Minibinder variants against a Nectriaceae DUF7053 protein

The target was a DUF7053 domain-containing protein from Nectriaceae.

Target sequence: MRSQHRTVVSIPIPGTLPPHIVVAFLQTYAPTLRHNEHVVGFDDIPCDPSITASDPFFGPWDASVRSFQVHEVTQLIPGVNRSVKWPVVFQCIPDGICSRADHYIGTIVWARWTVRRRDAGSPTHSDSTTSSSSTEPGDEWELFEEVLTDANTMMMPFTARVIDKVHNQISQRVVDEAFKAYMNGTLYQ

Starting binder sequence: MTKAQGEMMAAMFIGQVETLAKMFNAEAAKDLFKQWQAVLKDKGLSNAQKMKKGYKLATKFFKDN

Structure prediction before any mutation:
């Protein structure tokens, strides 16, 4: 028996960080893997060209489609580790990226990261009651991540909590790294 | 379900939950693992009973954290 869970993450992008820089940063793919604290490494693997035809989550095949084998290690007790590997497929979209990860234990995670303008209805924007003037909607940007998880129904209560936490951390850390790199002059190059 | 199938499912369940709990909150998971070890050492429990108690402990862990 299978269940699905949807996770939504919204991370403000600092106003000094141009949104197109965040898009380009996402489109290198590695930042989303690097900021998963349970991932110890990942390698390029041959991409199955049928993945985009068999999964409507992806757009038509293009040169941006990349596959990685991800290596995860969890220390259960001192001297005893759980080591697992799982494949992920990425594709670029105009304002970000999308991915599908086929995790161990049959859990499938689809994620889409987009850089988009924040609305007046955003929870963070709605808290700006003391601003001298609202920034124009086009001046405020966010990294928006939408995650769909498909997993065993008995495990879903646990899996959902982990996905929610991990993807919030990943998205926040991606923005933080992009910001630091941009301010240090290393990213725009 | 055969005895071997039940033991394999329990081992897979335990491994999956340990991994998820550690990923969620490694510090809080230490207490869960202690409680789980007590359940596993209880000679008065069948494997099915250990799995049921383990599931309840996992449910409480994720609810409380």
């Amino acid at each position: 028996m299978r269940s699905q869970h949807r996770t939504v993450v919204s991370i403000p992008i600092p106003g000094t960080l141009p949104p197109h820089i965040v898009v380009a940063f996402l489109q290198t793919y590695a930042p989303t893997l690097r900021h998963n604290e349970h991932v110890v490494g990942f390698d390029d693997i041959p991409c199955d060209p049928s993945i985009t035809a068999s999964d409507p989550f992806f757009g038509p095949w293009d040169a941006s489609v990349r596959s990685f084998q991800v290596h995860e290690v969890t220390q259960l007790i001192p001297g005893v580790n759980r080591s697992v590997k799982w494949p992920v497929v990425f594709q670029c979209i105009p304002d970000g990226i999308c991915s599908r990860a086929d995790h161990y234990i049959g859990t499938i995670v689809w994620a889409r990261w987009t850089v988009r303008r924040r609305d007046a209805g955003s929870p963070t924007h709605s808290d700006s009651t003391t601003s001298s003037s609202s920034t124009e909607p086009g001046d405020e940007w966010e990294l928006f991540e939408e995650v769909l998880t498909d997993a065993n129904t008995m495990m879903m209560p646990f899996t959902a909590r982990v996905i929610d936490k991990v993807h919030n951390q990943i998205s926040q850390r991606v923005v933080d790294e992009a910001f630091k790199a941009y301010m240090n002059g290393t990213l725009y190059q | 379900m055969t005895k071997a199938q039940g033991e394999m499912m329990a081992a897979m369940f335990i491994g999956q939950v340990e991994t998820l709990a550690k990923m969620f909150n490694a510090e809080a998971a230490k207490d869960l693992f202690k409680q789980w070890q007590a359940v596993l050492k209880d000679k008065g429990l069948s494997n099915a009973q250990k799995m049921k108690k383990g599931y309840k402990l996992a449910t409480k862990f994720f609810k409380d954290n």

All structures and outcomes below were predicted computationally, and none was measured in an experiment.

1. L20R put a charged arginine in the binder's first helix, where Leu20 had rested against target Phe158, Thr159 and Val162. Compared with the starting design, the first incumbent, the edit was predicted to be very harmful. No reliable binding pose emerged, probably because this largely nonpolar patch of target helix could not accommodate a buried charge.

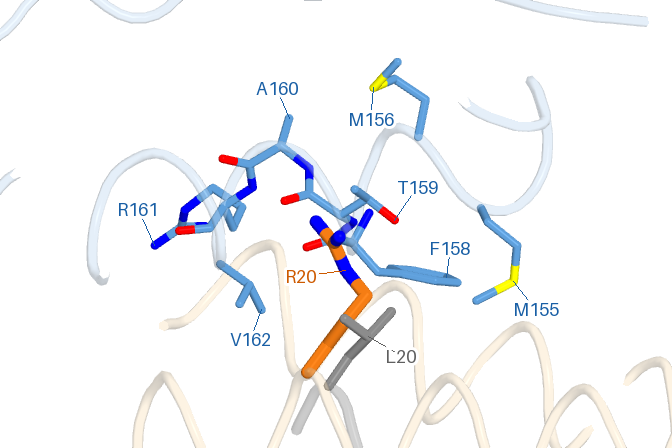
L20R near target Phe158, Thr159 and Val162, with the old side chain in gray, the new one in orange and target residues in blue. Here and below, any dashes link polar atoms that lie close in one sampled model; only those that persist from model to model count as bonds in the text.

2. F62L changed a residue in the binder's third helix. Phe62 had touched target Phe158, Arg161 and Val162, and its backbone had hydrogen-bonded to Arg161. The predicted effect was very harmful, and the variant could not be placed with confidence. Leucine kept the nonpolar character, so the ring's size or flat shape likely mattered.

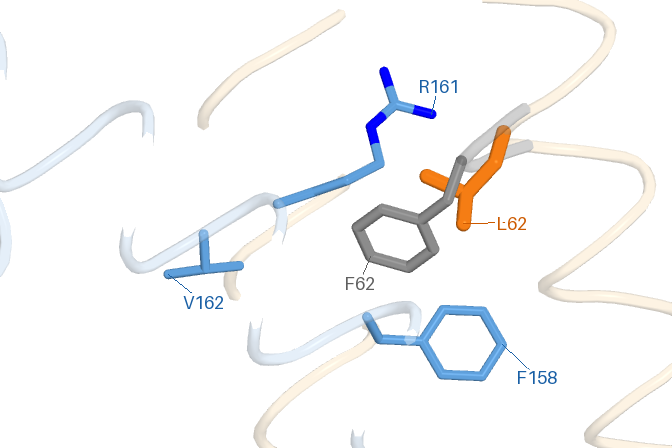
F62L beside target Phe158, Arg161 and Val162.

3. F13N exchanged binder Phe13, a first-helix neighbour of target Met155, for a small amide. This was predicted to be strongly harmful. The binder had no dependable pose, suggesting that asparagine was a poor substitute for a large nonpolar surface beside the methionine.

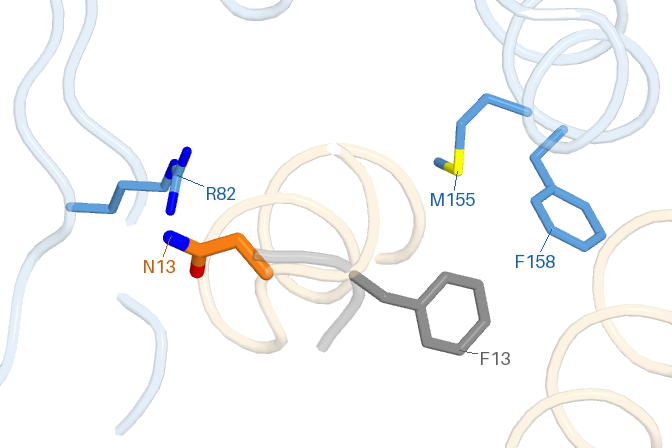
F13N with target Arg82, Met155 and Phe158.

4. M23Y placed tyrosine in the first helix, where binder Met23 had contacted target His38 and Val162 and hydrogen-bonded through its backbone to His38. The edit came out as very harmful in the prediction, leaving the pose uncertain. A rigid ring may not have fitted where flexible methionine could.

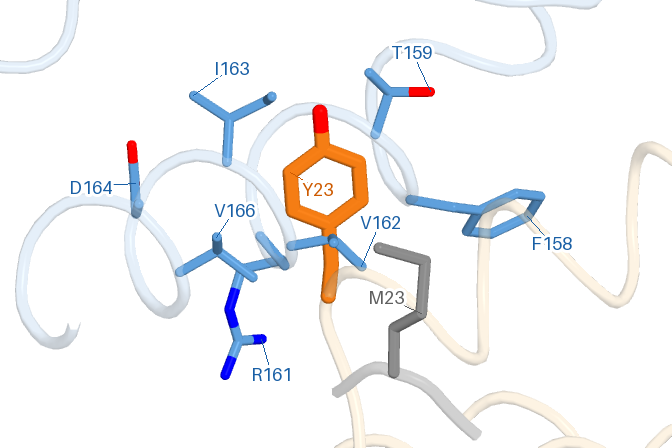
M23Y near target Phe158, Val162 and Val166.

5. G15R added a long side chain at binder Gly15, which had only grazed target Arg82 from the first helix. It was predicted to be very harmful. No convincing complex formed, possibly because the edit brought two positive charges together.

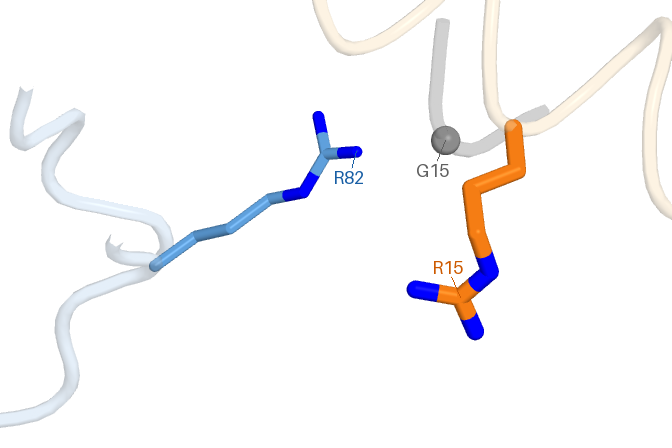
G15R beside target Arg82.

6. E18L replaced binder Glu18, a first-helix residue in marginal contact with target Leu76. The edit was predicted to be very helpful, and the variant became the incumbent. Leu18 still only brushed Leu76, but binder Gln16 gained a hydrogen bond to target Arg82 and contact with target Tyr104, while binder Met23 reached target Glu72. Removing a charge near a nonpolar residue may have let the helix settle better, though the local contacts did not explain so large a gain.

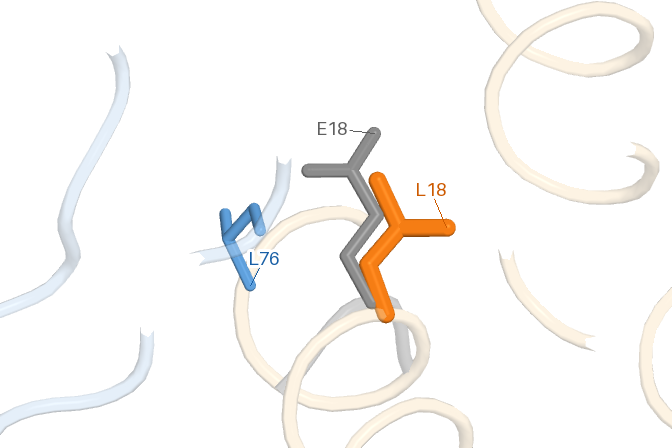
E18L beside target Leu76.

7. F62E, made on the Leu18 incumbent, substituted an acid for the binder ring that lay against target Phe158, Arg161 and Val162. The change was predicted to be severely harmful and gave no reliable pose. Any attraction to Arg161 apparently could not repay the lost nonpolar packing.

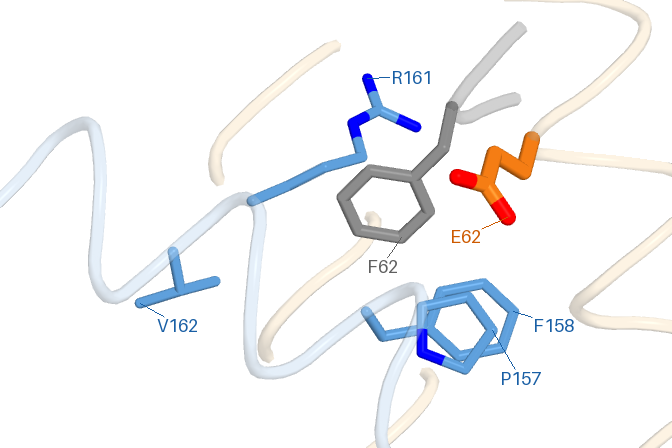
F62E with target Pro157, Phe158, Arg161 and Val162.

8. A58E enlarged binder Ala58, which had sat against target Phe158 from the third helix. The predicted result was very harmful. The binder could not be positioned reliably, plausibly because glutamate was too large and too polar for the space beside that ring.

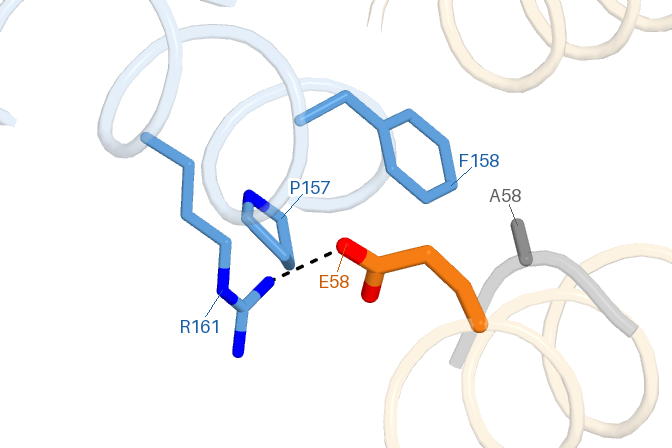
A58E with target Pro157, Phe158 and Arg161.

9. F33E altered the second helix, where binder Phe33 had contacted target Leu76 and Ile77. It was predicted to be harmless but no real improvement, so the incumbent stayed. The binder shifted, and Glu33 hydrogen-bonded to target Gln75. Binder Leu18 and Thr19 also engaged Gln75, and binder Leu40 met target Pro78, while binder Gln16 lost its contacts with target Arg82, Tyr104 and Met155. These gains and losses seemed to cancel.

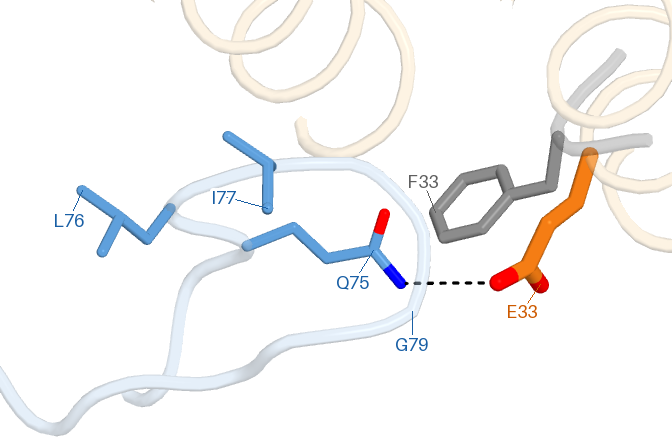
F33E with target Gln75, Leu76, Ile77 and Gly79.

10. F62L was tried with Leu18 present, again replacing the binder ring next to target Phe158, Arg161 and Val162. The edit was predicted to be very harmful here too, with no trustworthy pose. The benefit of Leu18 evidently had not made the ring dispensable.

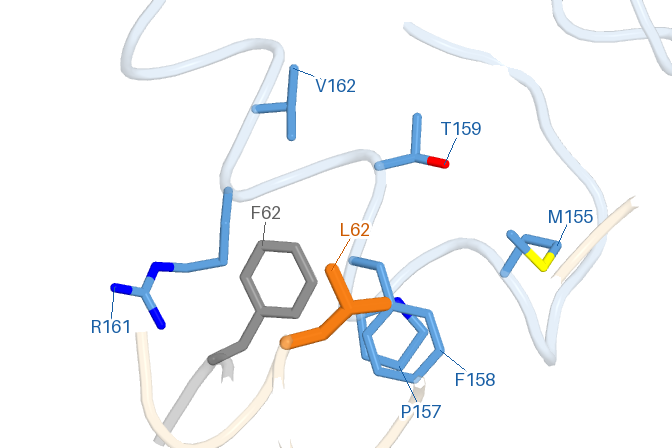
F62L near target Phe158, Arg161 and Val162.

11. Y55W introduced a larger aromatic in the third helix. Binder Tyr55 had leaned on target Met154 and Phe158 and hydrogen-bonded to the Met154 backbone. The swap was predicted to be harmful. Trp55 kept both packing partners and added target Pro157 but lost the hydrogen bond, which was probably worth more than the extra surface.

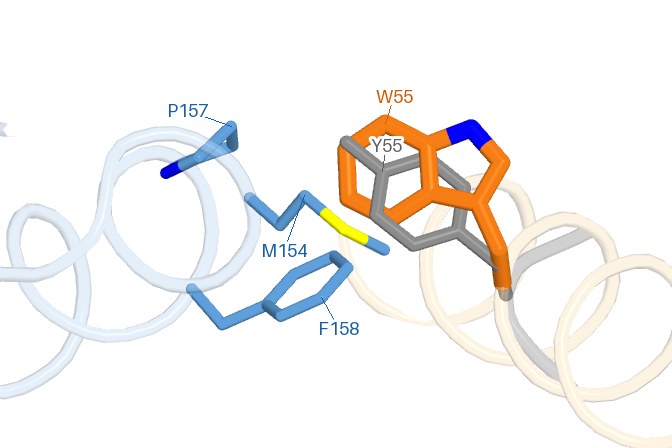
Y55W with target Met154, Pro157 and Phe158.

12. F62V set a short, branched side chain where binder Phe62 had met target Phe158, Arg161 and Val162. This was predicted to be strongly harmful, and the complex was left undefined. Like leucine, valine presumably could not cover the surface spanned by the ring.

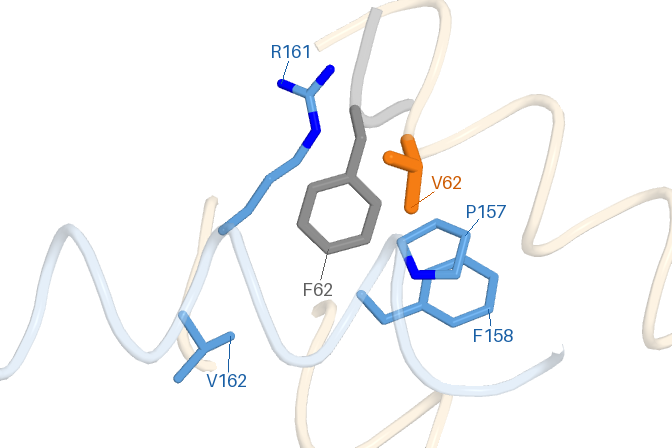
F62V with target Pro157, Phe158, Arg161 and Val162.

13. V17L lengthened binder Val17, which had touched target Met155 and Phe158 from the first helix. Predicted to be helpful, the edit joined E18L in a new incumbent. Leu17 kept the same partners. Binder Leu18 and Lys22 now packed against target Leu76, and Lys22 moved its hydrogen bond from the backbone of target Gln75 to that of Leu76. Binder Lys22 and Leu20 lost contact with target Thr74 and Thr159, respectively. Leucine's longer reach or greater preference for helices may have accounted for the gain.

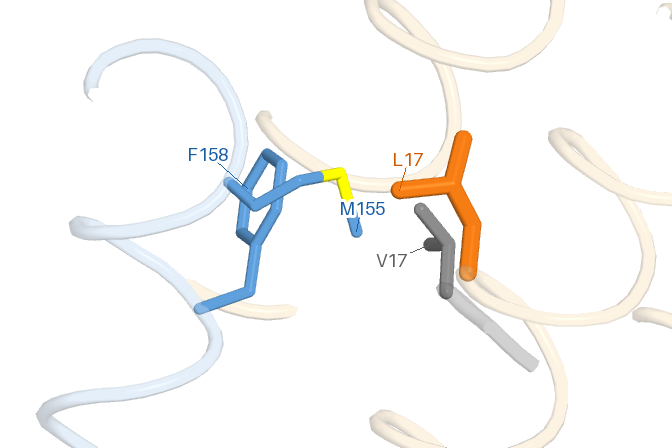
V17L beside target Met155 and Phe158.

14. F62E was applied to the incumbent carrying Leu17 and Leu18, in which binder Phe62 still contacted target Phe158, Arg161 and Val162. The predicted effect was again very harmful, with no credible pose. The likely cause remained the loss of the ring, together with a charge facing nonpolar residues.

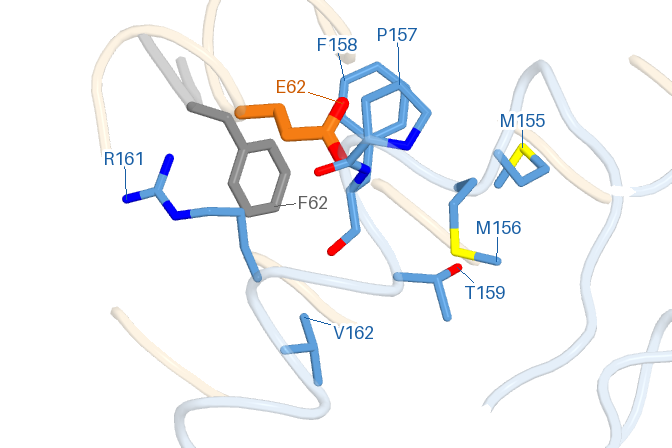
F62E near target Phe158, Arg161 and Val162.

15. F33E was applied to the same incumbent, in which binder Phe33 packed against target Ile77 alone. This time it was predicted to be helpful, and the variant became the incumbent. The pose moved, and Glu33 hydrogen-bonded to the backbone of target Gly79, in a loop. Binder Ala11, Ile14 and Leu18 gained contacts with target Ile77, Pro78 and Gln75, respectively. Binder Phe13 left target Met155, and binder Gln16 left target Arg82 and Tyr104. Only V17L distinguished this variant from variant 9, so the value of Glu33 appeared to depend on Leu17, perhaps through the way the first helix was seated.

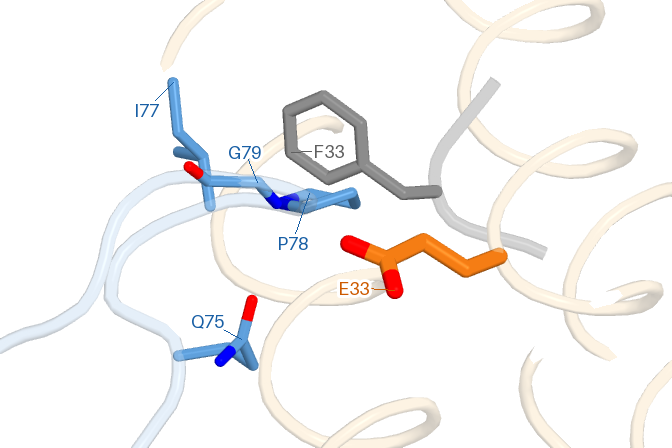
F33E with target Gln75, Ile77, Pro78 and Gly79.

16. F24D put a short acid in the first helix, where binder Phe24 had lain against target Arg161, Val162 and Lys165, its backbone hydrogen-bonded to Lys165. The edit was predicted to be very harmful. Asp24 kept that bond and formed a salt bridge with Arg161, but no longer packed against Val162 or Lys165. Binder Thr19 and Asn65 gained hydrogen bonds to target Thr74 and Arg161, respectively, while binder Met23 lost its bond to target His38. The new polar contacts apparently could not replace the ring's broad packing.

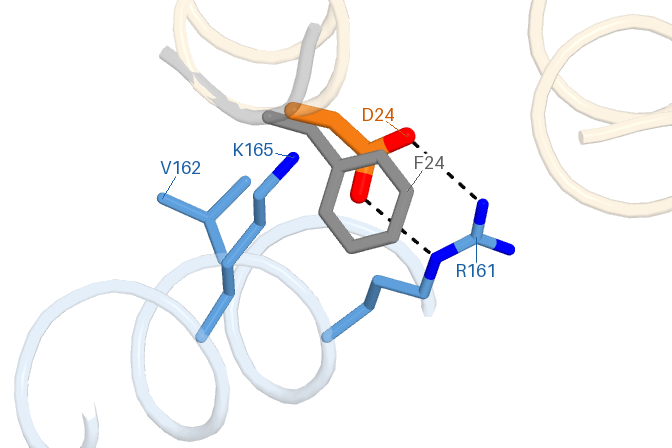
F24D with target Arg161, Val162 and Lys165.

The best design was variant 15, which carried V17L, E18L and F33E. It was predicted to be far better than the start, with a confidently modelled interface.

Final binder sequence: MTKAQGEMMAAMFIGQLLTLAKMFNAEAAKDLEKQWQAVLKDKGLSNAQKMKKGYKLATKFFKDN

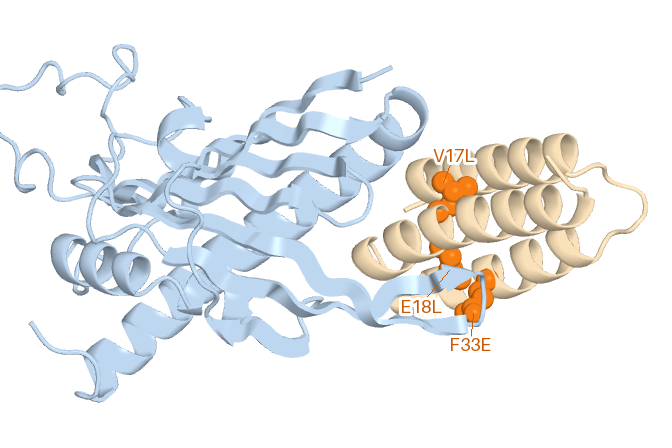
The final complex, with the target in pale blue, the binder in pale orange and the side chains changed from the start as orange spheres.

The predictions favored a nonpolar binder face over the target helix around Phe158 and Val162. On the binder, this meant leucines at 17 and 20, flexible methionine at 23, small alanine at 58, and phenylalanines at 24 and 62, with neither leucine nor valine able to stand in at 62. Near target Met154 and Met155, they favored binder Phe13 over asparagine and hydrogen-bonding Tyr55 over tryptophan. Along the target strand and loop from Gln75 to Gly79, they favored binder Leu18 and, once Leu17 was present, a hydrogen-bonding Glu33.

They disfavored arginine at binder positions 15 and 20, tyrosine at 23, and acids at 24, 58 and 62. Even beside the positive charges of target Arg161 and Lys165, aromatic packing was predicted to serve better than an opposite charge.